Scientist: The target is a glutaredoxin domain-containing protein from Bacteroidota: MPQLELYGTDWCTKSSALRNYMQSKWIIFKDFNVEKDEAAADRVRALYDGKLKFPTVKYGEQFLKNPNFKELNEFLKQHGIGE

The starting binder is an antibody Fv, numbered sequentially along each chain: VH: QVQLVQSGAEVKKPGSSVKVSCKASGGSDDNDIISWVRQAPGQGLEWMGWIDPDNDLTNYAQKFQGRVIITADESSNTAYMELNSLKSEDTAVYYCAKKRNSIDIEDETDFHNALLIWGQGTMVTVSS VL: DIVLTQTPLSLPVSLGDQASISCRSSQSLLNSDGNTFFHWYLQKPGQSPKLLIYKVSNRLSGVPDRFSGSGSGTDFTLKISRVEAEDLGVYFCSQSYSADTITFGAGTKLELK

In silico complex, binder last:
């Protein structure tokens, strides 16, 4: 069963917003810092033709590029994550 | 090519409120974070807060907490800053400003969160 | 809050002079990922502030190479190798260390003697 993943940085406002939002909803996810974790950065580059774009939310083979909270909630619901 | 165009100057009485608008034009991305910064005459820059228009998420500087309300209208690409309970020391030029959208960054070395684009400023005068 | 202290507050110069402006932070601005989100802005008379240098030393496109930024941790410097009339105005340092807040130094007015 895949695990929900967030790829971002500590200083990116959009990354922080998604992280704080999911934490406040008690959603279980792995939090990857693409500046500290080169393997995580490479996984993101594989999604975007070698470009490092964040934040990215990933579940299995599906991913969202810089989602807002509405898009995130739809993605979570689609995959039966959270309430 | 992106421009931030603000509403015109205002003269207000103490105790009243002001609402300044900031419209983004000439650009492709209307979901950027908008900051508000003020400058009293002859003084420095003072950050007031920001809004994430996409999520209606706001963050206010502690000094303005409880007096400032920042909102956005995504359909018109316009952000608003409302300052309540005006005092004479609130006389200032009010700027909106935005940083580069992270989703458009192609090179990690260009990635920054500095305020890149500034509106022309809106003079608000508070006098009795 | 992170406090930025600029010195000097007023810098009288003649055209062609070298100018140097210092900014000191109340705490290190070195982020855990190695970034230093420290920036310089110029506000020319009658204009909005404009970004000059981002992340300590990176000149924004169109900024002349006579401007250079340097520093690390808590101590930062902006230098202008040969001041021109268009360089006059007020220089502000700024930090955005945290994603959530921004602060500015008090400003340094670069003006003719």
């Amino acid at each position: 069963m895949p695990q929900l993943e967030l790829y971002g940085t500590d200083w990116c406002t959009k990354s922080s917003a998604l992280r704080n939002y999911m934490q406040s909803k008690w959603i279980i996810f792995k939090d990857f810092n693409v500046e500290k974790d080169e393997a995580a950065a490479d996984r993101v580059r594989a999604l975007y033709d070698g470009k490092l774009k964040f934040p990215t939310v990933k579940y299995g083979e599906q991913f969202l590029k810089n989602p807002n909270f509405k898009e995130l909630n739809e993605f979570l619901k689609q995959h039966g994550i959270g309430e | 090519q992106v421009q931030l165009v603000q509403s015109g100057a205002e003269v207000k009485k103490p105790g009243s409120s002001v609402k300044v608008s900031c419209k983004a034009s000439g650009g492709s991305d209307d979901n950027d974070i908008i900051s508000w910064v003020r400058q009293a005459p002859g003084q420095g820059l003072e950050w007031m807060g920001w809004i994430d228009p996409d999520n209606d998420l706001t963050n206010y500087a502690q000094k303005f907490q409880g007096r400032v309300i920042i909102t956005a209208d995504e359909s018109s690409n316009t952000a608003y800053m409302e300052l309540n309970s005006l005092k004479s020391e609130d006389t200032a030029v009010y700027y909106c400003a935005k940083k580069r959208n992270s989703i458009d960054i192609e090179d990690e070395t260009d990635f920054h969160n500095a305020l890149l684009i500034w509106g022309q400023g809106t003079m608000v005068t508070v006098s009795s | 809050d992170i406090v930025l202290t600029q010195t000097p507050l007023s810098l009288p110069v003649s055209l062609g002079d070298q100018a140097s402006i210092s900014c000191r932070s109340s705490q290190s601005l070195l982020n855990s990922d190695g970034n230093t989100f420290f920036h310089w802005y110029l506000q020319k008379p009658g204009q909005s502030p404009k970004l000059l240098i981002y992340k300590v030393s990176n000149r924004l496109s169109g900024v002349p190479d006579r401007f250079s930024g340097s520093g690390s941790g808590t101590d930062f410097t902006l230098k202008i190798s040969r001041v021109e009339a268009e360089d006059l105005g007020v220089y502000f340092c700024s930090q955005s260390y945290s994603a959530d807040t921004i602060t500015f130094g008090a400003g340094t007015k670069l003006e003719l003697k």

How does it sit?

Colleague: VH Phe111, VL Phe37 and VL Ala99 gather around target Trp11. VH Lys99 hydrogen-bonds to target Thr13, VH Asp52 forms a salt bridge with target Lys14, and the first VL loop meets target Glu35 and Lys36. These structures, and every gain, loss or tie in binding, are computed rather than measured.

Scientist: How does a candidate with tryptophan in place of VH Ser102 and leucine in place of VL Ala99 rank against the start?

Colleague: Above it in predicted binding, so both carry forward. Serine only grazes the target, whereas the broad indole ring rests against target Lys53, Phe54, Lys65 and Asn66. The leucine keeps target Trp11 but leaves Thr13. Burying more surface plausibly helps, though neither replacement can take sole credit.

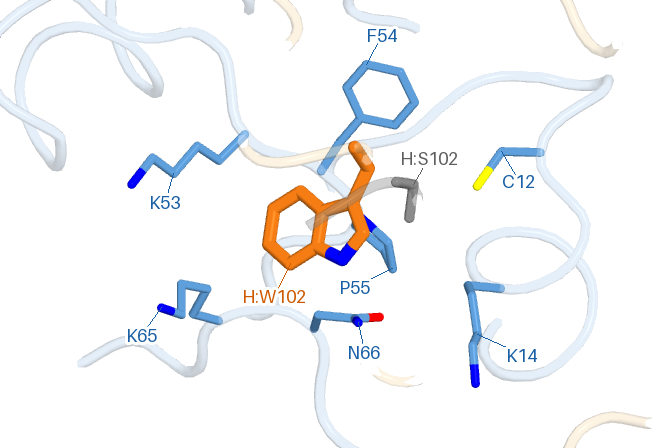
Tryptophan in place of VH Ser102 near target Lys53, Phe54 and Asn66, with the old side chain gray, the new orange and the target blue. Only one of the repeated predictions is pictured each time, with dashes for its possible hydrogen bonds; a bond that most other predictions lack is treated as absent in the text.

Scientist: What's the likely effect of histidine in place of VH Ile103?

Colleague: Likely a gain in binding, and it joins the best design so far. Isoleucine touches target Lys53; histidine instead nestles against Trp11, Cys12 and Phe54, with a backbone-to-backbone hydrogen bond to Phe54. A flat ring may suit this aromatic patch, outweighing the loss of VH Asp52's salt bridge.

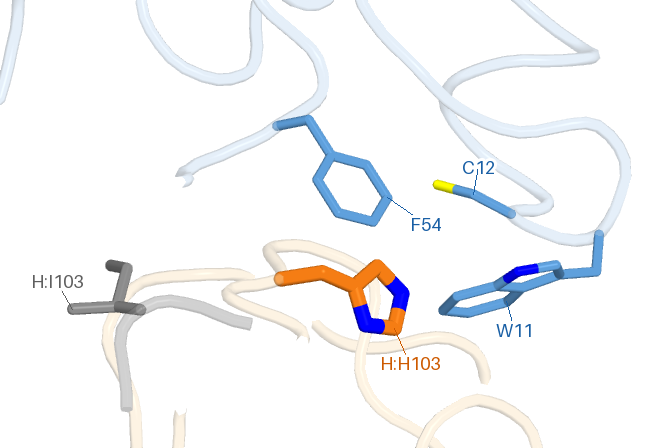
Histidine in place of VH Ile103 by target Trp11, Cys12 and Phe54, with the old binder overlaid on the new pose.

Scientist: With serine in place of VH Asp104, does binding go down?

Colleague: Yes, predicted binding falls. The residue moves from target Leu52 to Lys53. Salt bridges appear elsewhere, but VH Trp102 leaves target Tyr48, and VH Ile105 leaves target Trp11 and Glu35. Aspartate may help position its neighbours.

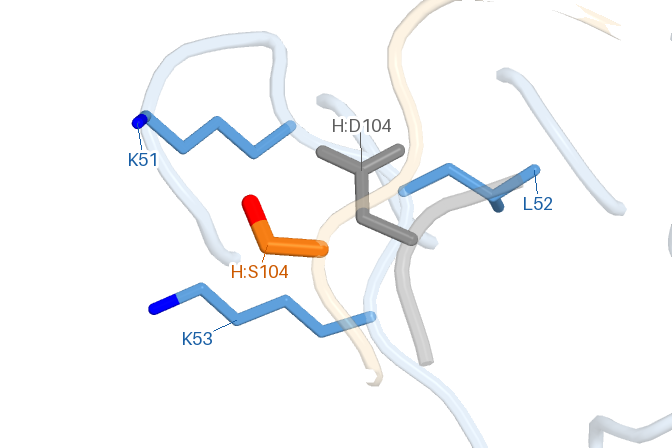
Serine in place of VH Asp104, with target Lys51, Leu52 and Lys53.

Scientist: Where does arginine in place of VH Lys99, with tyrosine in place of VL Asp33, rank?

Colleague: Below the best design so far, by prediction. Arginine preserves the hydrogen bond to target Thr13. Tyrosine removes a negative charge near target Asp10 and Glu35, leans on Glu35 and Lys36, and hydrogen-bonds to Glu38. However, VH Trp102 loses target Tyr48, Lys53 and Phe54, which may cost more.

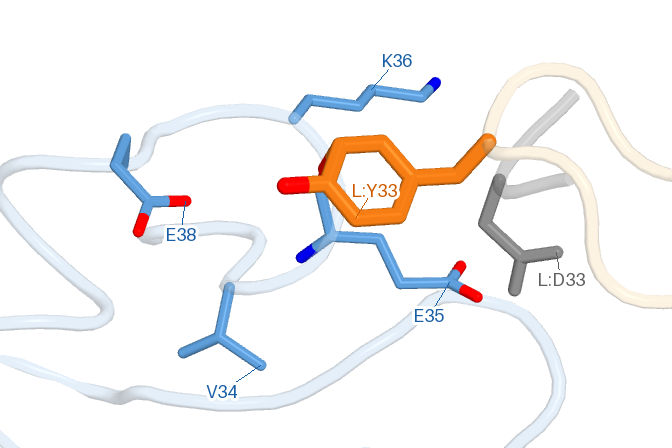
Tyrosine in place of VL Asp33 by target Glu35, Lys36 and Glu38, with the old binder overlaid on the new pose.

Scientist: What should I expect from aspartate in place of VL Phe37 and phenylalanine in place of VL Leu99?

Colleague: Likely a loss in binding. Both original residues lie against target Trp11. The aspartate hardly reaches it, and the new phenylalanine sits on target Thr13 and Ser16 instead. That probably strips nonpolar cover from the tryptophan.

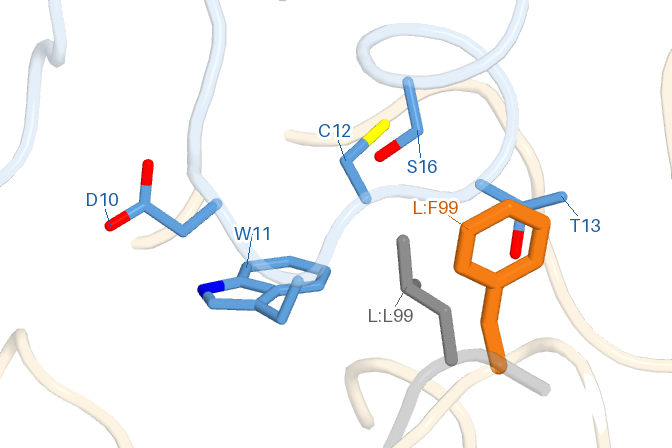
Phenylalanine in place of VL Leu99, with target Trp11, Thr13 and Ser16.

Scientist: Does binding drop with lysine in place of VL Asn35?

Colleague: Yes, the predicted drop is large. A hydrogen bond to target Glu35 becomes a salt bridge, which looks attractive, so the contacts don't explain the result. Pairing opposite charges is no guarantee of improvement.

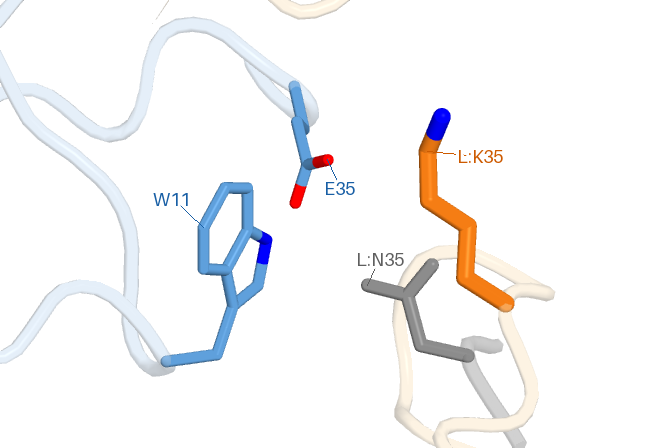
Lysine in place of VL Asn35, with target Trp11 and Glu35.

Scientist: How does methionine in place of both VH Leu57 and VH Asp104 rank?

Colleague: Far below the best design so far in predicted binding. The leucine rests on target Phe69 and the aspartate on target Leu52. This candidate cannot be placed reliably, so its contacts, and which replacement matters, remain unknown.

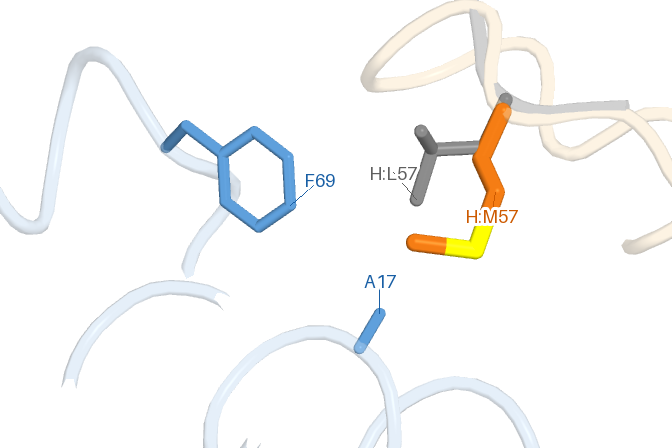
Methionine in place of VH Leu57 by target Ala17 and Phe69, with the candidate overlaid on the earlier pose.

Scientist: What's the likely effect of aspartate in place of VH Trp102 and threonine in place of VL Asn35?

Colleague: A large predicted loss. Tryptophan spans target Tyr48, Lys53, Phe54, Pro55, Lys65 and Asn66, while the small, charged aspartate meets Trp11 and Cys12. Threonine loses the hydrogen bond to target Glu35. The binder shifts and VH His103 loses its packing, suggesting that the pair unseats the third VH loop.

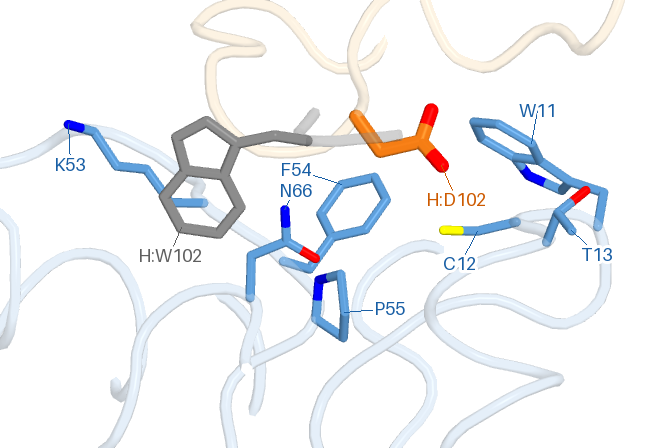
Aspartate in place of VH Trp102, with target Trp11, Cys12 and Phe54.

Scientist: With phenylalanine in place of VL Ser32 and asparagine in place of VL Asp33, does binding go down?

Colleague: Yes, it is predicted to fall sharply. Neither residue at VL position 32 holds a lasting target contact. Asparagine removes the charge near target Asp10 and Glu35 and hydrogen-bonds to the Glu35 backbone. These contacts leave the loss unexplained.

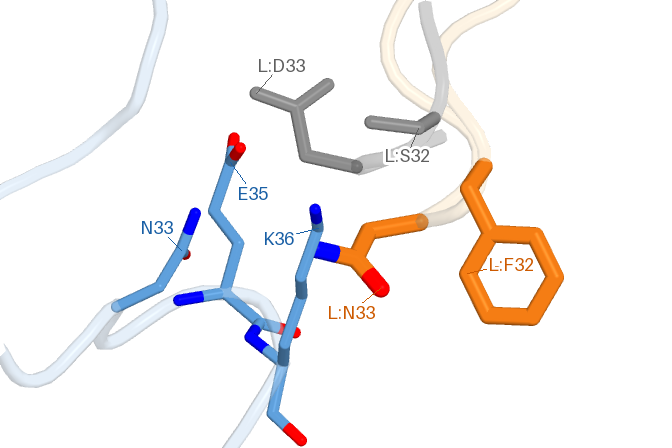
Phenylalanine and asparagine in place of VL Ser32 and Asp33 by target Glu35 and Lys36, with the old binder overlaid on the new pose.

Scientist: Where does tyrosine in place of VH Asp54, with phenylalanine in place of VL Leu99, rank?

Colleague: Far below the best design so far, as modelled. There, the aspartate forms a salt bridge with target Lys14 and touches Asn68, while the leucine covers target Trp11. Bulky rings might disrupt either site, but the candidate's placement is too uncertain to tell.

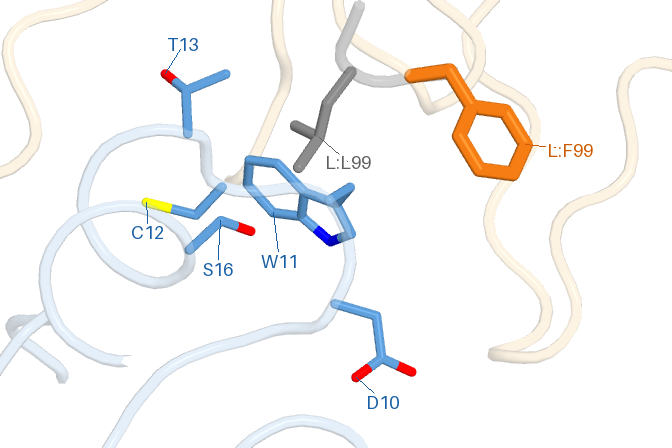
Phenylalanine in place of VL Leu99, with target Asp10, Trp11 and Thr13.

Scientist: What should I expect from isoleucine in place of VH His103 and arginine in place of VH Glu106?

Colleague: Likely weaker binding. Isoleucine only brushes the target, giving up histidine's packing and its backbone bond to target Phe54. Arginine turns a salt bridge with target Arg45 into a meeting of positive charges. Either could contribute.

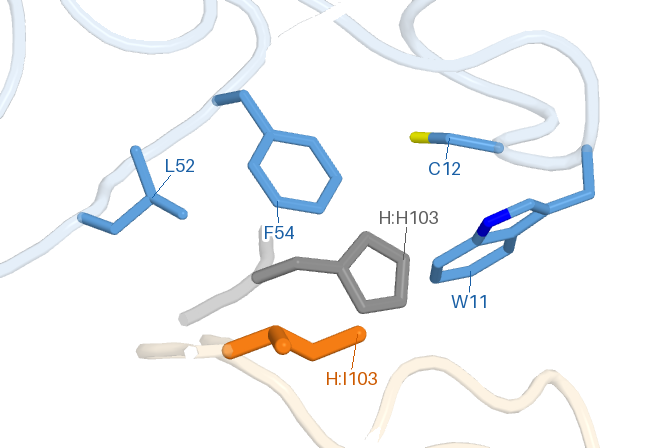
Isoleucine in place of VH His103, with target Trp11, Leu52 and Phe54.

Scientist: Does binding fall with aspartate in place of VH Asn101 and methionine in place of VH His103?

Colleague: Yes, in the prediction. Aspartate drops asparagine's hydrogen bond to target Asn66. Methionine lies against target Lys65, abandoning Trp11, Cys12 and Phe54. This again fits a preference for histidine, though the effects aren't separated.

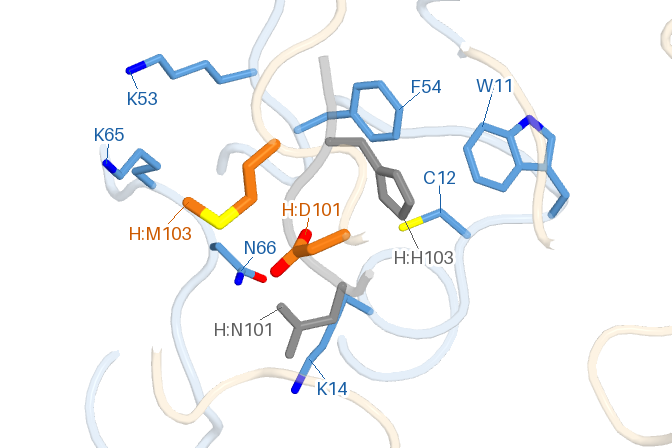
Aspartate and methionine in place of VH Asn101 and His103, with target Trp11, Phe54, Lys65 and Asn66.

Scientist: How does arginine in place of VH Glu106 rank on its own?

Colleague: Far below the best design so far in predicted binding. Glutamate pairs with target Arg45 and touches Leu52; arginine finds no stable partner. VH Trp102 also loses target Tyr48, Phe54 and Pro55, so the salt bridge may anchor the wider loop.

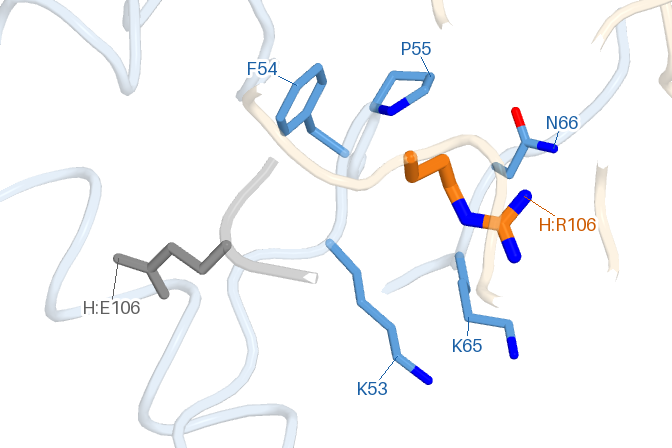
Arginine in place of VH Glu106, with target Lys53, Phe54 and Pro55 and the old binder overlaid on the new pose.

Scientist: What's the likely effect of glutamate in place of both VH Asn101 and VL Asp33?

Colleague: A predicted gain, and both carry forward. VH Glu101 trades the hydrogen bond to target Asn66 for contact with Lys14. VL Glu33 remains near acidic target Asp10 and Glu35, but now fits against them and hydrogen-bonds to target Trp11, Asn33 and the Asp10 backbone. Its extra reach may offset the repulsion, though the gain belongs to the pair.

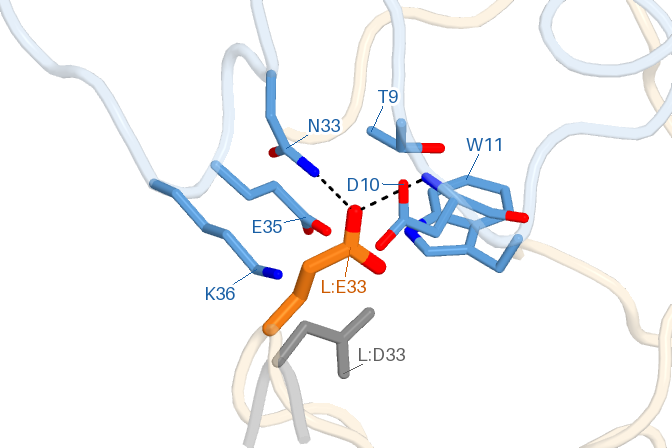
Glutamate in place of VL Asp33, with target Asp10, Trp11, Asn33 and Glu35.

Scientist: With asparagine in place of VH His112 and aspartate in place of VL Glu33, does binding go down?

Colleague: Yes, computed binding drops steeply. Histidine lies against target Trp11, which asparagine scarcely reaches. The shorter aspartate loses glutamate's packing and hydrogen bonds while staying near target Asp10 and Glu35. Both replacements plausibly loosen the hold around Trp11.

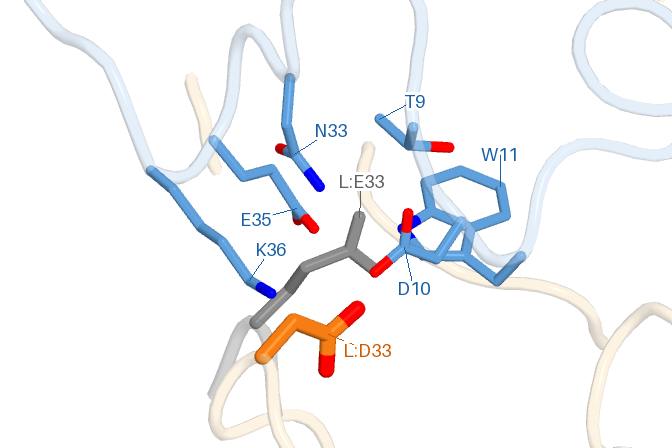
Aspartate in place of VL Glu33, with target Asp10, Trp11 and Glu35.

Scientist: How does arginine in place of VL Leu99 rank?

Colleague: About level in predicted binding, so leucine stays. Arginine keeps target Trp11 and exchanges contact with Thr13 for a hydrogen bond to Ser16. Its long hydrocarbon stem may stand in for leucine.

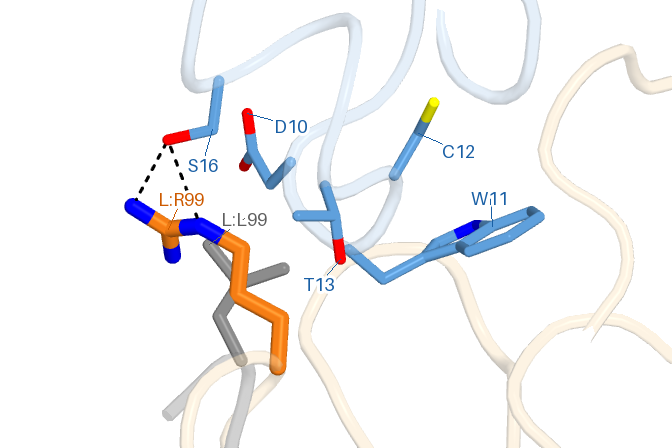
Arginine in place of VL Leu99, with target Trp11, Thr13 and Ser16.

Scientist: Which design is best overall?

Colleague: The one carrying VH Glu101, Trp102 and His103 with VL Glu33 and Leu99: VH: QVQLVQSGAEVKKPGSSVKVSCKASGGSDDNDIISWVRQAPGQGLEWMGWIDPDNDLTNYAQKFQGRVIITADESSNTAYMELNSLKSEDTAVYYCAKKREWHDIEDETDFHNALLIWGQGTMVTVSS VL: DIVLTQTPLSLPVSLGDQASISCRSSQSLLNSEGNTFFHWYLQKPGQSPKLLIYKVSNRLSGVPDRFSGSGSGTDFTLKISRVEAEDLGVYFCSQSYSLDTITFGAGTKLELK

Its predicted binding is far better than the start's, with moderate confidence in the interface.

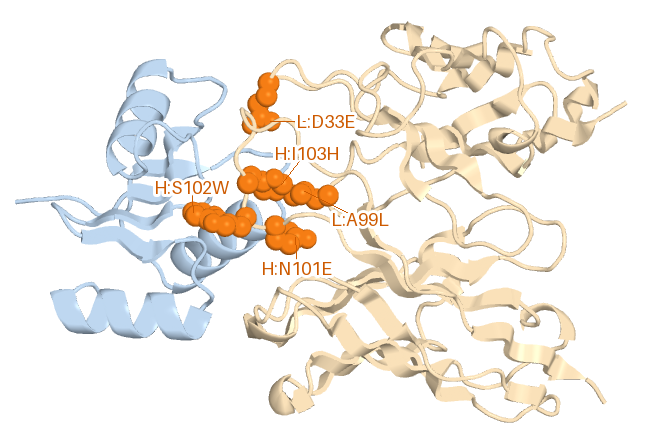
The final complex, with the target pale blue, the binder pale orange and side chains that differ from the start as orange spheres.

Scientist: What does this target want from a binder?

Colleague: The predictions favor rings in the third VH loop: Trp102 spread across target Phe54 and its surroundings, and His103 against target Trp11, Cys12 and Phe54. They favor acidic VH Glu106 opposite target Arg45, and keeping VH Asp104. Target Trp11 is best enclosed by VH Ile105 and His112 with VL Phe37 and Leu99, although arginine serves about equally at that last position. Glutamate's reach is favored at VL position 33, at least alongside VH Glu101, as is neutral VL Asn35 beside target Glu35.

They argue against arginine at VH position 106, lysine at VL position 35, and combinations that shrink the rings around target Trp11 and Phe54. A new salt bridge or hydrogen bond needs weighing against any packing lost elsewhere.